# Substitutions in a minibinder against an archaeal iron-sulfur subunit

Target, the L-aspartate semialdehyde sulfurtransferase iron-sulfur subunit of Methanocaldococcus jannaschii: MRKRVYYWTDSEHINKPVISDTILNTGVKINILKAKVEPQEAFLILELFGSKETIEKALNYLSKFGEVEEISKVIKRDLEKCVHCGCCITQCPINVIYMDEDYNVVFKEEDCVGCKNCLKACPFKAIEIFE

Starting design, a helical minibinder of 77 residues: SSLEERIRAEMRMFADHNARFLVEERGEPLTEEKLELQIKYLTGYAIKQYGMSRDEAERLAREVAEERYRAWREAHQ

Here is the predicted structure of the unmutated complex.
């Protein structure tokens, strides 16, 4: 089972080894999809792998030291506006957008974290994100 | 004008839009990795939308993307 979350810590908890402690205490596997670390806060996009029970334990542990928000966004693309130019691909930080063998731009929507880079980068405004 | 002139204009628009987003919205440098990605996708666009041969599409895409990346780098150094 896989789940993706936003995770925020503040200055009170930024110096704690929360990710490693979560793994050690729960057995969850964690992939870090994005990290932005400032002197007084950290923002992470985490991907958790494990059983439903293991993931739930991991989310509970993480929430003791920060805020957790599950990612449940829906991307829609207006294929009448899209010209398959690839501008969105260059801006996707987790590579969920690609160009196939027929040069069509394809979205792996289930892997998307909703960062809105592709939406902002589209010169034809063909991309919308709904929550 | 010619079909090539139209394709060049479209490629410039895409490259400028993408470079502006990277520099002005994200504050990121225009790296060689990003340049090569831009060339790759402009090439695919010309092949798909206009049936251009791969060699011609890549040559044109490289020329345009390098021109626009250079212009943006100089304007925002």
């Amino acid at each position: 089972m896989r789940k993706r979350v936003y995770y925020w810590t503040d200055s009170e908890h930024i110096n704690k080894p929360v990710i490693s402690d979560t793994i050690l205490n729960t057995g969850v596997k964690i992939n870090i999809l994005k990290a932005k670390v400032e002197p007084q806060e950290a923002f992470l996009i985490l991907e958790l792998f494990g059983s439903k029970e293991t993931i739930e334990k991991a989310l509970n542990y993480l929430s003791k030291f920060g805020e957790v928000e599950e990612i449940s966004k829906v991307i829609k693309r207006d294929l009448e506006k899209c010209v398959h130019c690839g501008c969105c691909i260059t801006q996707c930080p987790i590579n969920v957008i690609y160009m196939d063998e027929d040069y069509n731009v394809v979205f792996k929507e289930e892997d998307c974290v909703g960062c809105k880079n592709c939406l902002k980068a589209c010169p034809f405004k063909a991309i919308e994100i709904f929550e | 004008s010619s079909l090539e002139e139209r394709i060049r204009a479209e490629m410039r628009m895409f490259a400028d839009h993408n470079a502006r987003f990277l520099v002005e919205e994200r504050g990121e440098p225009l790296t060689e990795e990003k340049l090569e990605l831009q060339i790759k996708y402009l090439t695919g666009y010309a092949i798909k939308q206009y049936g251009m041969s791969r060699d011609e599409a890549e040559r044109l895409a490289r020329e345009v993307a390098e021109e626009r990346y250079r212009a943006w780098r100089e304007a925002h150094q």

The site spans three stretches of the target: Val83 to Pro93, Met99 to Asn104, and Asn117 to Phe124. The binder's first helix lies against target Thr90, Gln91 and the last of these stretches. Its second helix runs past target Ile89, Met99 and the Val83 loop, and its third reaches target Tyr103.

All structures and outcomes here are computed predictions, unverified by measurement. Each variant is made from, and compared with, the working design, meaning the best so far.

## 1. H17Y

With H17Y, the predicted hold of the binder on the target is essentially unchanged. In the first helix, binder His17 hydrogen-bonds to the backbone of target Ala121 and rests against Pro123. Tyrosine gives up the bond and lies along target Ala121, Cys122 and Pro123, so added packing may offset the loss. The starting sequence remains the working design.

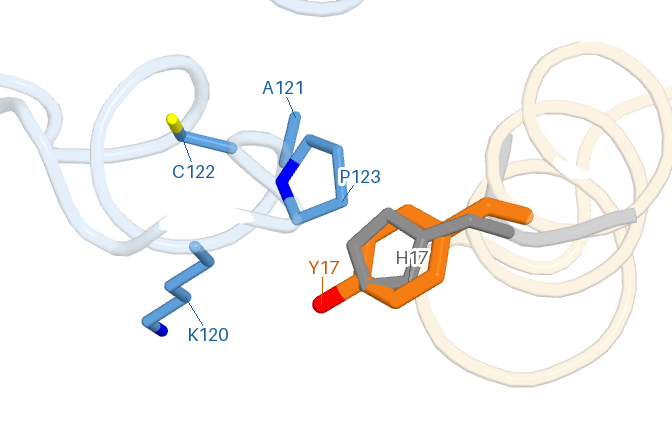
H17Y beside target Lys120, Ala121, Cys122 and Pro123, with the old side chain gray, the new one orange and target residues blue. Here and below, any dashes link polar atoms that lie close in one sampled model; the text goes by what most predictions agree on, which may be fewer bonds.

## 2. Y41W/K48I

Judged against the working design, Y41W/K48I confers greatly diminished predicted binding. Both positions are in the second helix. Binder Tyr41 covers target Gly86, Ile89, Thr90 and Met99, while binder Lys48 lies against target His84 and Tyr103 and hydrogen-bonds to Asn104.

The variant cannot be placed reliably on the target, so its contacts are unknown. Tryptophan adds bulk and isoleucine removes a long hydrogen-bond donor, and either could be responsible. Neither is kept.

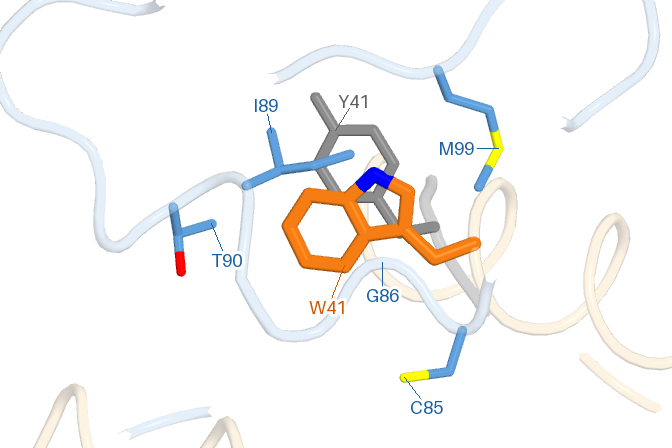
Y41W with target Cys85, Gly86, Ile89, Thr90 and Met99.

## 3. N18D/Y41L

Modelled engagement of the target intensifies in the N18D/Y41L variant. In the first helix, binder Asn18 hydrogen-bonds to target Thr90 and Gln91, whereas aspartate bonds to Thr90 and sits against it. Binder Leu41 retains the tyrosine's contacts with target Gly86, Ile89 and Met99 but leaves Thr90. Binder Phe14 and His17 also reach target Cys87.

Leucine plausibly suits the nonpolar patch while leaving room around Thr90, though this variant cannot separate the two substitutions. Both enter the working design.

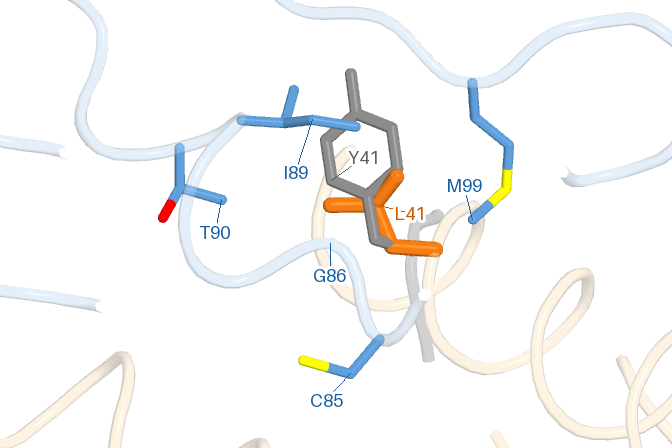
Y41L with target Cys85, Gly86, Ile89, Thr90 and Met99.

## 4. R26K/K48V

The predicted consequence of R26K/K48V is severely weakened binding. In the working design, Arg26 of the first helix hydrogen-bonds to target Gln91, and binder Lys48 engages target His84, Tyr103 and Asn104. No dependable bound structure emerges for the variant.

Lysine keeps arginine's charge with less reach, and valine is short, nonpolar and less comfortable in a helix. A second large loss involving binder Lys48 casts suspicion on that position, but R26K may contribute. Both substitutions are dropped.

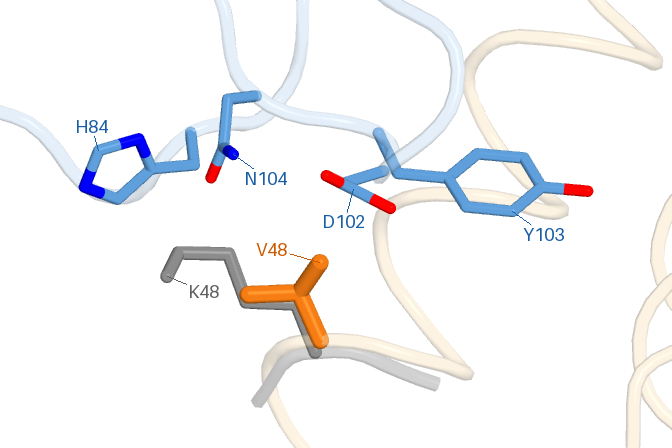
K48V with target His84, Asp102, Tyr103 and Asn104.

## 5. R54W

Computed against the working design, R54W is flat for binding. Binder Arg54, in the third helix, hydrogen-bonds to target Tyr103, which tryptophan only grazes. Other contacts shift both ways: binder Met13 gains target Pro123, for example, while binder Phe14 loses target Phe124. The arginine's bond appears either minor or compensated. Arg54 stays.

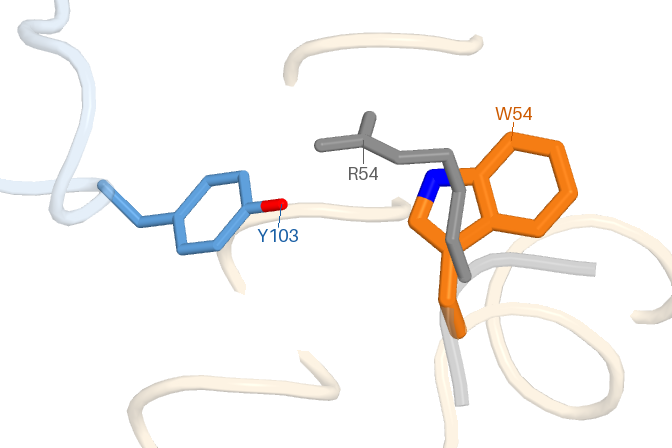
R54W with target Tyr103.

## 6. L22T

Binding-wise, the L22T variant is predicted to be improved. Binder Leu22, in the first helix, scarcely reaches target Gln91, whereas threonine hydrogen-bonds to it. The backbone of binder Asp18 also bonds to Gln91, binder Lys34 bonds to the backbone of target Thr90, and binder Phe14 gains target Pro123.

A small hydroxyl-bearing side chain probably suits the glutamine amide better than a hydrocarbon does. Thr22 joins the working design.

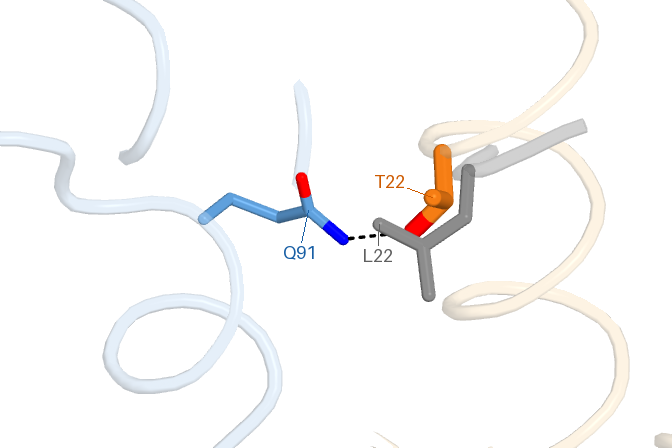
L22T with target Gln91.

## 7. G44F

With G44F, the modelled hold on the target loosens. Binder Gly44, in the second helix, has only marginal contact with target Met99 and Tyr103. Phenylalanine presses against both, but the hydrogen bond from binder Arg54 to Tyr103 disappears.

Since R54W loses that bond without penalty, a likelier cause is that the ring crowds a place where the helix approaches the target closely. Gly44 is retained.

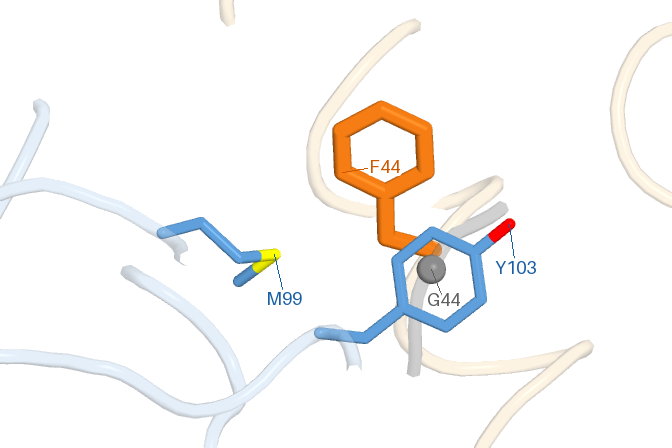
G44F with target Met99 and Tyr103.

## 8. F21Y/Q38L

Relative to the working design, F21Y/Q38L confers diminished predicted binding. Binder Phe21, in the first helix, sits among target Gln91, Asn117, Lys120 and Ala121. Tyrosine adds a hydrogen bond to Asn117 but loses Ala121. In the second helix, binder Gln38 brushes target Thr90, while leucine finds no lasting contact. Binder Arg26 also loses a bond to target Gln91.

The new hydroxyl may displace the ring, but the cost could equally come from Q38L. Neither is carried forward.

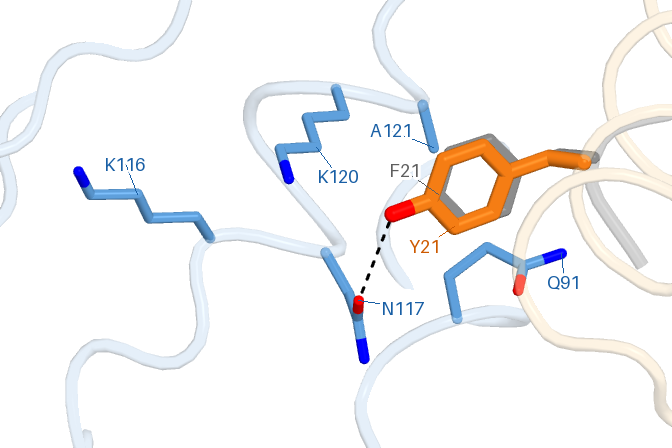
F21Y with target Gln91, Lys116, Asn117, Lys120 and Ala121.

## 9. M13L/K48S

Predicted engagement of the target wanes in the M13L/K48S variant. Binder Met13, in the first helix, only skims target Phe124, and leucine has no stable partner. Binder Ser48 still meets target Tyr103 but lacks the lysine's contact with His84 and its bond to Asn104. Binder Phe14 also loses target Cys87 and Pro123.

Lost reach at position 48 would fit the earlier variants, although it is again changed alongside another residue. The working design stands.

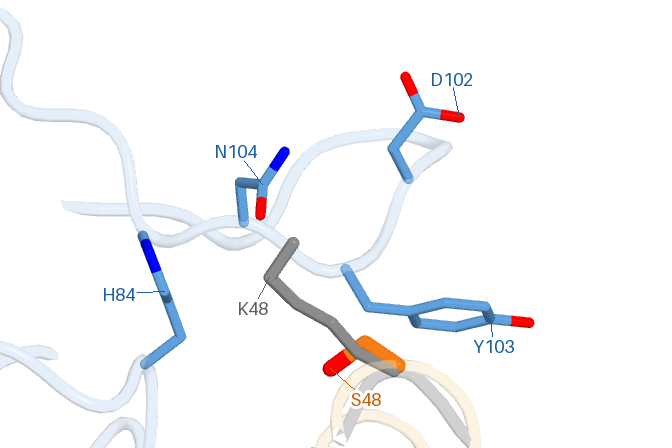
K48S with target His84, Asp102, Tyr103 and Asn104.

## 10. L41W

The computed consequence of L41W is weakened binding. Tryptophan keeps the leucine's partners, adds target Cys85 and Cys87, and hydrogen-bonds to target Thr90 and the Gly86 backbone. Meanwhile, binder Asp18 loses its bond to Thr90 and its backbone bond to target Gln91, and binder Phe14 leaves target Pro123.

The large ring seems to win its contacts at the expense of the first helix. Leu41 stays.

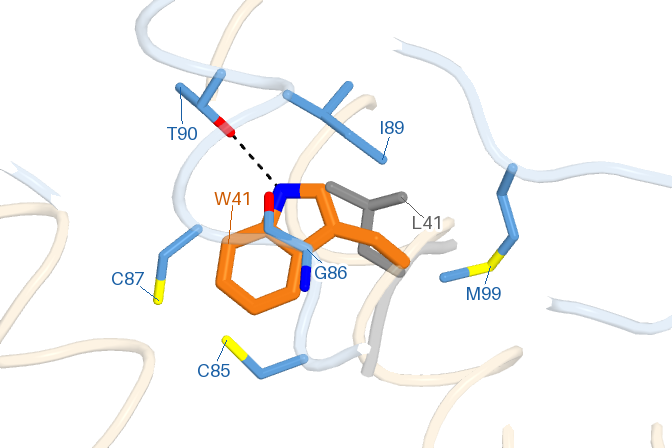
L41W with target Cys85, Gly86, Cys87, Ile89, Thr90 and Met99.

## 11. T22S

Computed against the working design, T22S comes out level for binding. Serine preserves the hydrogen bond to target Gln91, suggesting that the hydroxyl matters more than threonine's methyl group. Binder Glu25 gains a salt bridge to target Lys120 and binder Lys34 loses its bond to the target Thr90 backbone, with no evident net effect. Thr22 is retained.

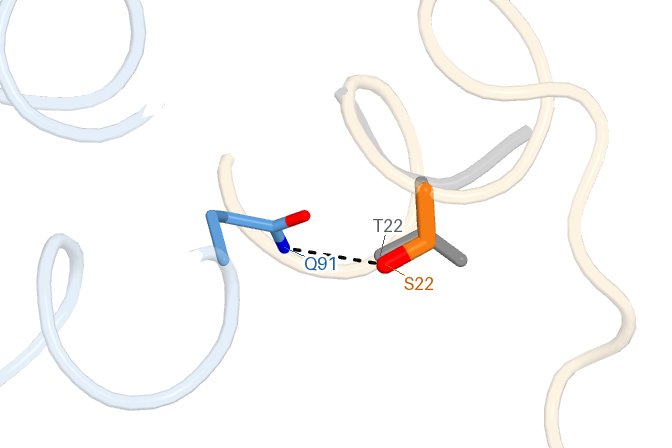
T22S with target Gln91.

## 12. Q49M

In predicted binding, the Q49M variant is about unchanged. Binder Gln49, in the second helix, hydrogen-bonds to the backbone of target Val83. Methionine is similar in length but cannot donate that bond, and it makes only glancing contact. The bond appears dispensable, although a new salt bridge from binder Glu25 to target Lys120 could mask a cost. Gln49 stays.

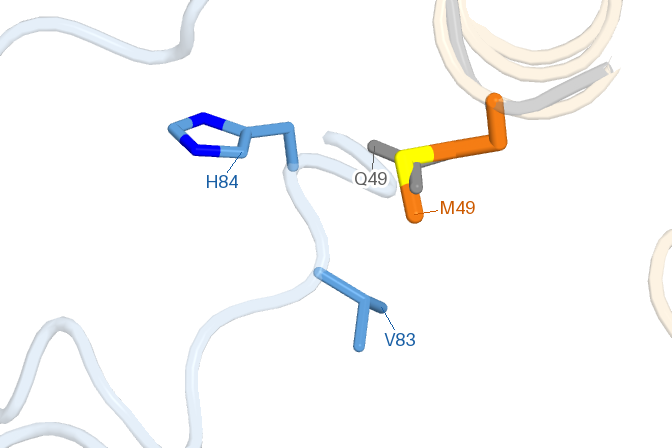
Q49M with target Val83 and His84.

## 13. D18N

With D18N, the expected hold on the target stays about the same. Restoring asparagine removes the side-chain hydrogen bonds to target Thr90 and Gln91. The residue still lies against Thr90, keeps its backbone bond to Gln91 and adds target Cys87.

A negative charge therefore seems unnecessary here. This points to Y41L as the likelier source of the gain in variant 3, with the caveat that binder Thr22 is now present. Asp18 is retained.

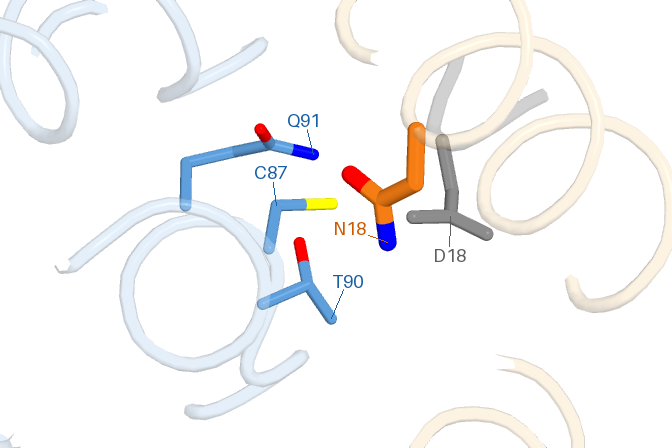
D18N with target Cys87, Thr90 and Gln91.

## 14. D55E

Judged against the working design, D55E confers no appreciable change in predicted binding. Neither acid makes sustained contact with the target from this third-helix position, and the charge is conserved, so the interface has little reason to respond. Asp55 stays.

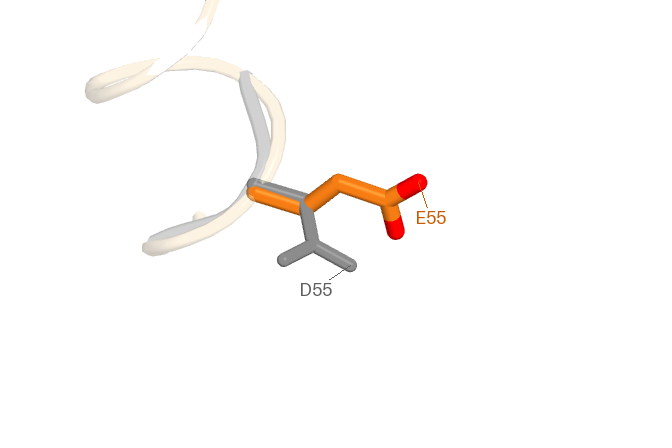
D55E, with no target residue near enough to be drawn.

## 15. L41F

Modelled engagement of the target wanes sharply in the L41F variant. Phenylalanine keeps target Gly86, Ile89 and Met99 and extends to Thr90. Binder Asp18 and Leu37 both lose their packing against Thr90, and binder Phe21 loses target Ala121.

Tyrosine, tryptophan and phenylalanine at position 41 all reach Thr90, so aromatic rings may intrude on space better used by neighboring binder residues. The contacts do not explain why phenylalanine costs more than the larger tryptophan. Leu41 is retained.

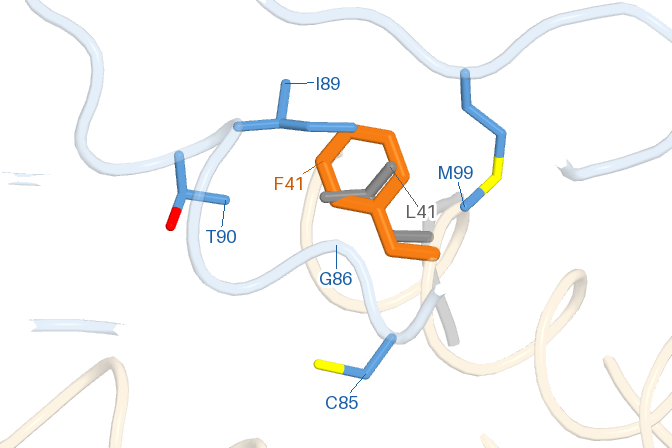
L41F with target Cys85, Gly86, Ile89, Thr90 and Met99.

## 16. H17E

The predicted consequence of H17E is strengthened binding. Binder His17 lies against target Ala121 and Pro123 and bonds to the Ala121 backbone, whereas glutamate only brushes target Lys120 and Ala121. Binder Arg26 gains packing against target Gln91.

These contacts do not readily explain the gain. Attraction between the acid and the positive Lys120 is plausible, but no salt bridge is seen. Glu17 enters the working design.

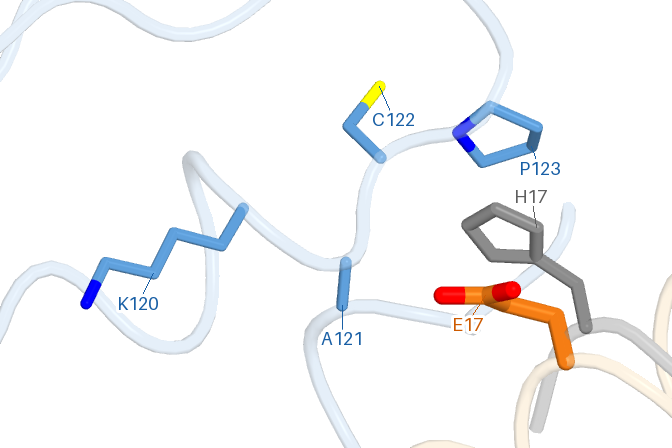
H17E with target Lys120, Ala121, Cys122 and Pro123.

## 17. G44M

Computed against the working design, G44M is negative for binding. Methionine settles against target Met99 and Tyr103, which glycine hardly meets. Binder Gln49 loses its bond to the target Val83 backbone, and binder Arg26 comes near the like-charged Lys34 of the target.

A flexible chain thus carries a penalty here, as the rigid ring does, suggesting that bulk at position 44 shifts the binder's seating. Gly44 stays.

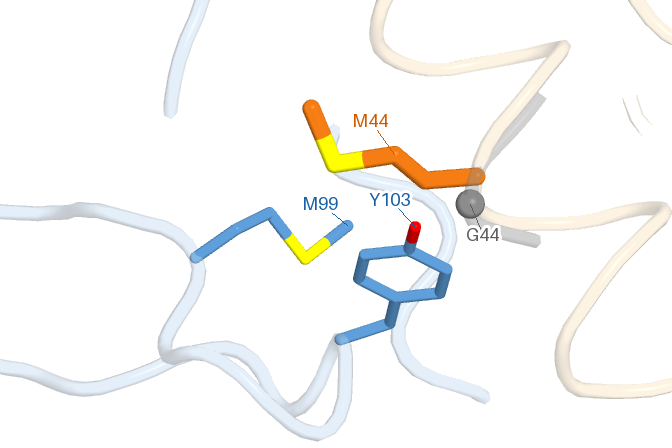
G44M with target Met99 and Tyr103.

## 18. Q49I

Binding-wise, the Q49I variant is predicted to be essentially unchanged. Isoleucine trades the hydrogen bond to the target Val83 backbone for a faint contact, and binder Arg26 loses some of its contact with target Gln91. As with methionine, the glutamine's bond appears to contribute little. The substitution is not kept.

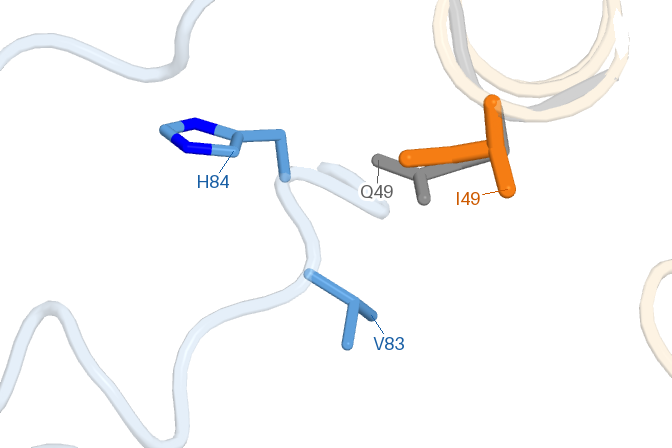
Q49I with target Val83 and His84.

## The final design

The best design is variant 16, which carries H17E/N18D/L22T/Y41L. Its predicted binding is far better than that of the starting design, and its interface is modelled with moderate confidence.

Final sequence: SSLEERIRAEMRMFADEDARFTVEERGEPLTEEKLELQIKLLTGYAIKQYGMSRDEAERLAREVAEERYRAWREAHQ

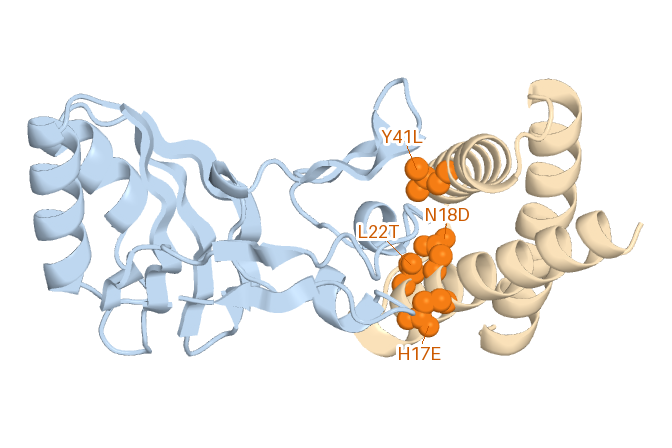
The whole final complex, with the target pale blue, the binder pale orange and side chains that differ from the start as orange spheres.

## What this target wants from a binder

The predictions favor polar partners for target Thr90 and Gln91, flanked by nonpolar packing. Binder Asp18, Thr22, Arg26 and Lys34 supply the hydrogen bonds. Position 22 does well with a small hydroxyl side chain, either threonine or serine, and position 18 accepts aspartate or asparagine. At position 17, near target Lys120, glutamate is favored over histidine.

For packing, the clearest predicted preference is leucine at binder position 41, against target Gly86, Ile89 and Met99. Binder Phe14 covers target Cys85, Cys87, Pro123 and Phe124, and binder Phe21 lies between target Gln91 and the Asn117 helix. Binder Leu37, Tyr45 and Ile47 extend the surface, though neither these nor the two phenylalanines are tested alone. Binder Lys48, with its long stem and hydrogen-bonding tip, looks worth keeping: every variant replacing it fares worse, although each carries a second substitution.

The predictions disfavor aromatic rings at binder position 41 and bulky replacements for Gly44, even though both add contacts. Positions 49, 54 and 55 tolerate the substitutions tried, without benefit. Overall, the modelled interface favors side chains that fit their own patch while leaving their neighbors' contacts intact.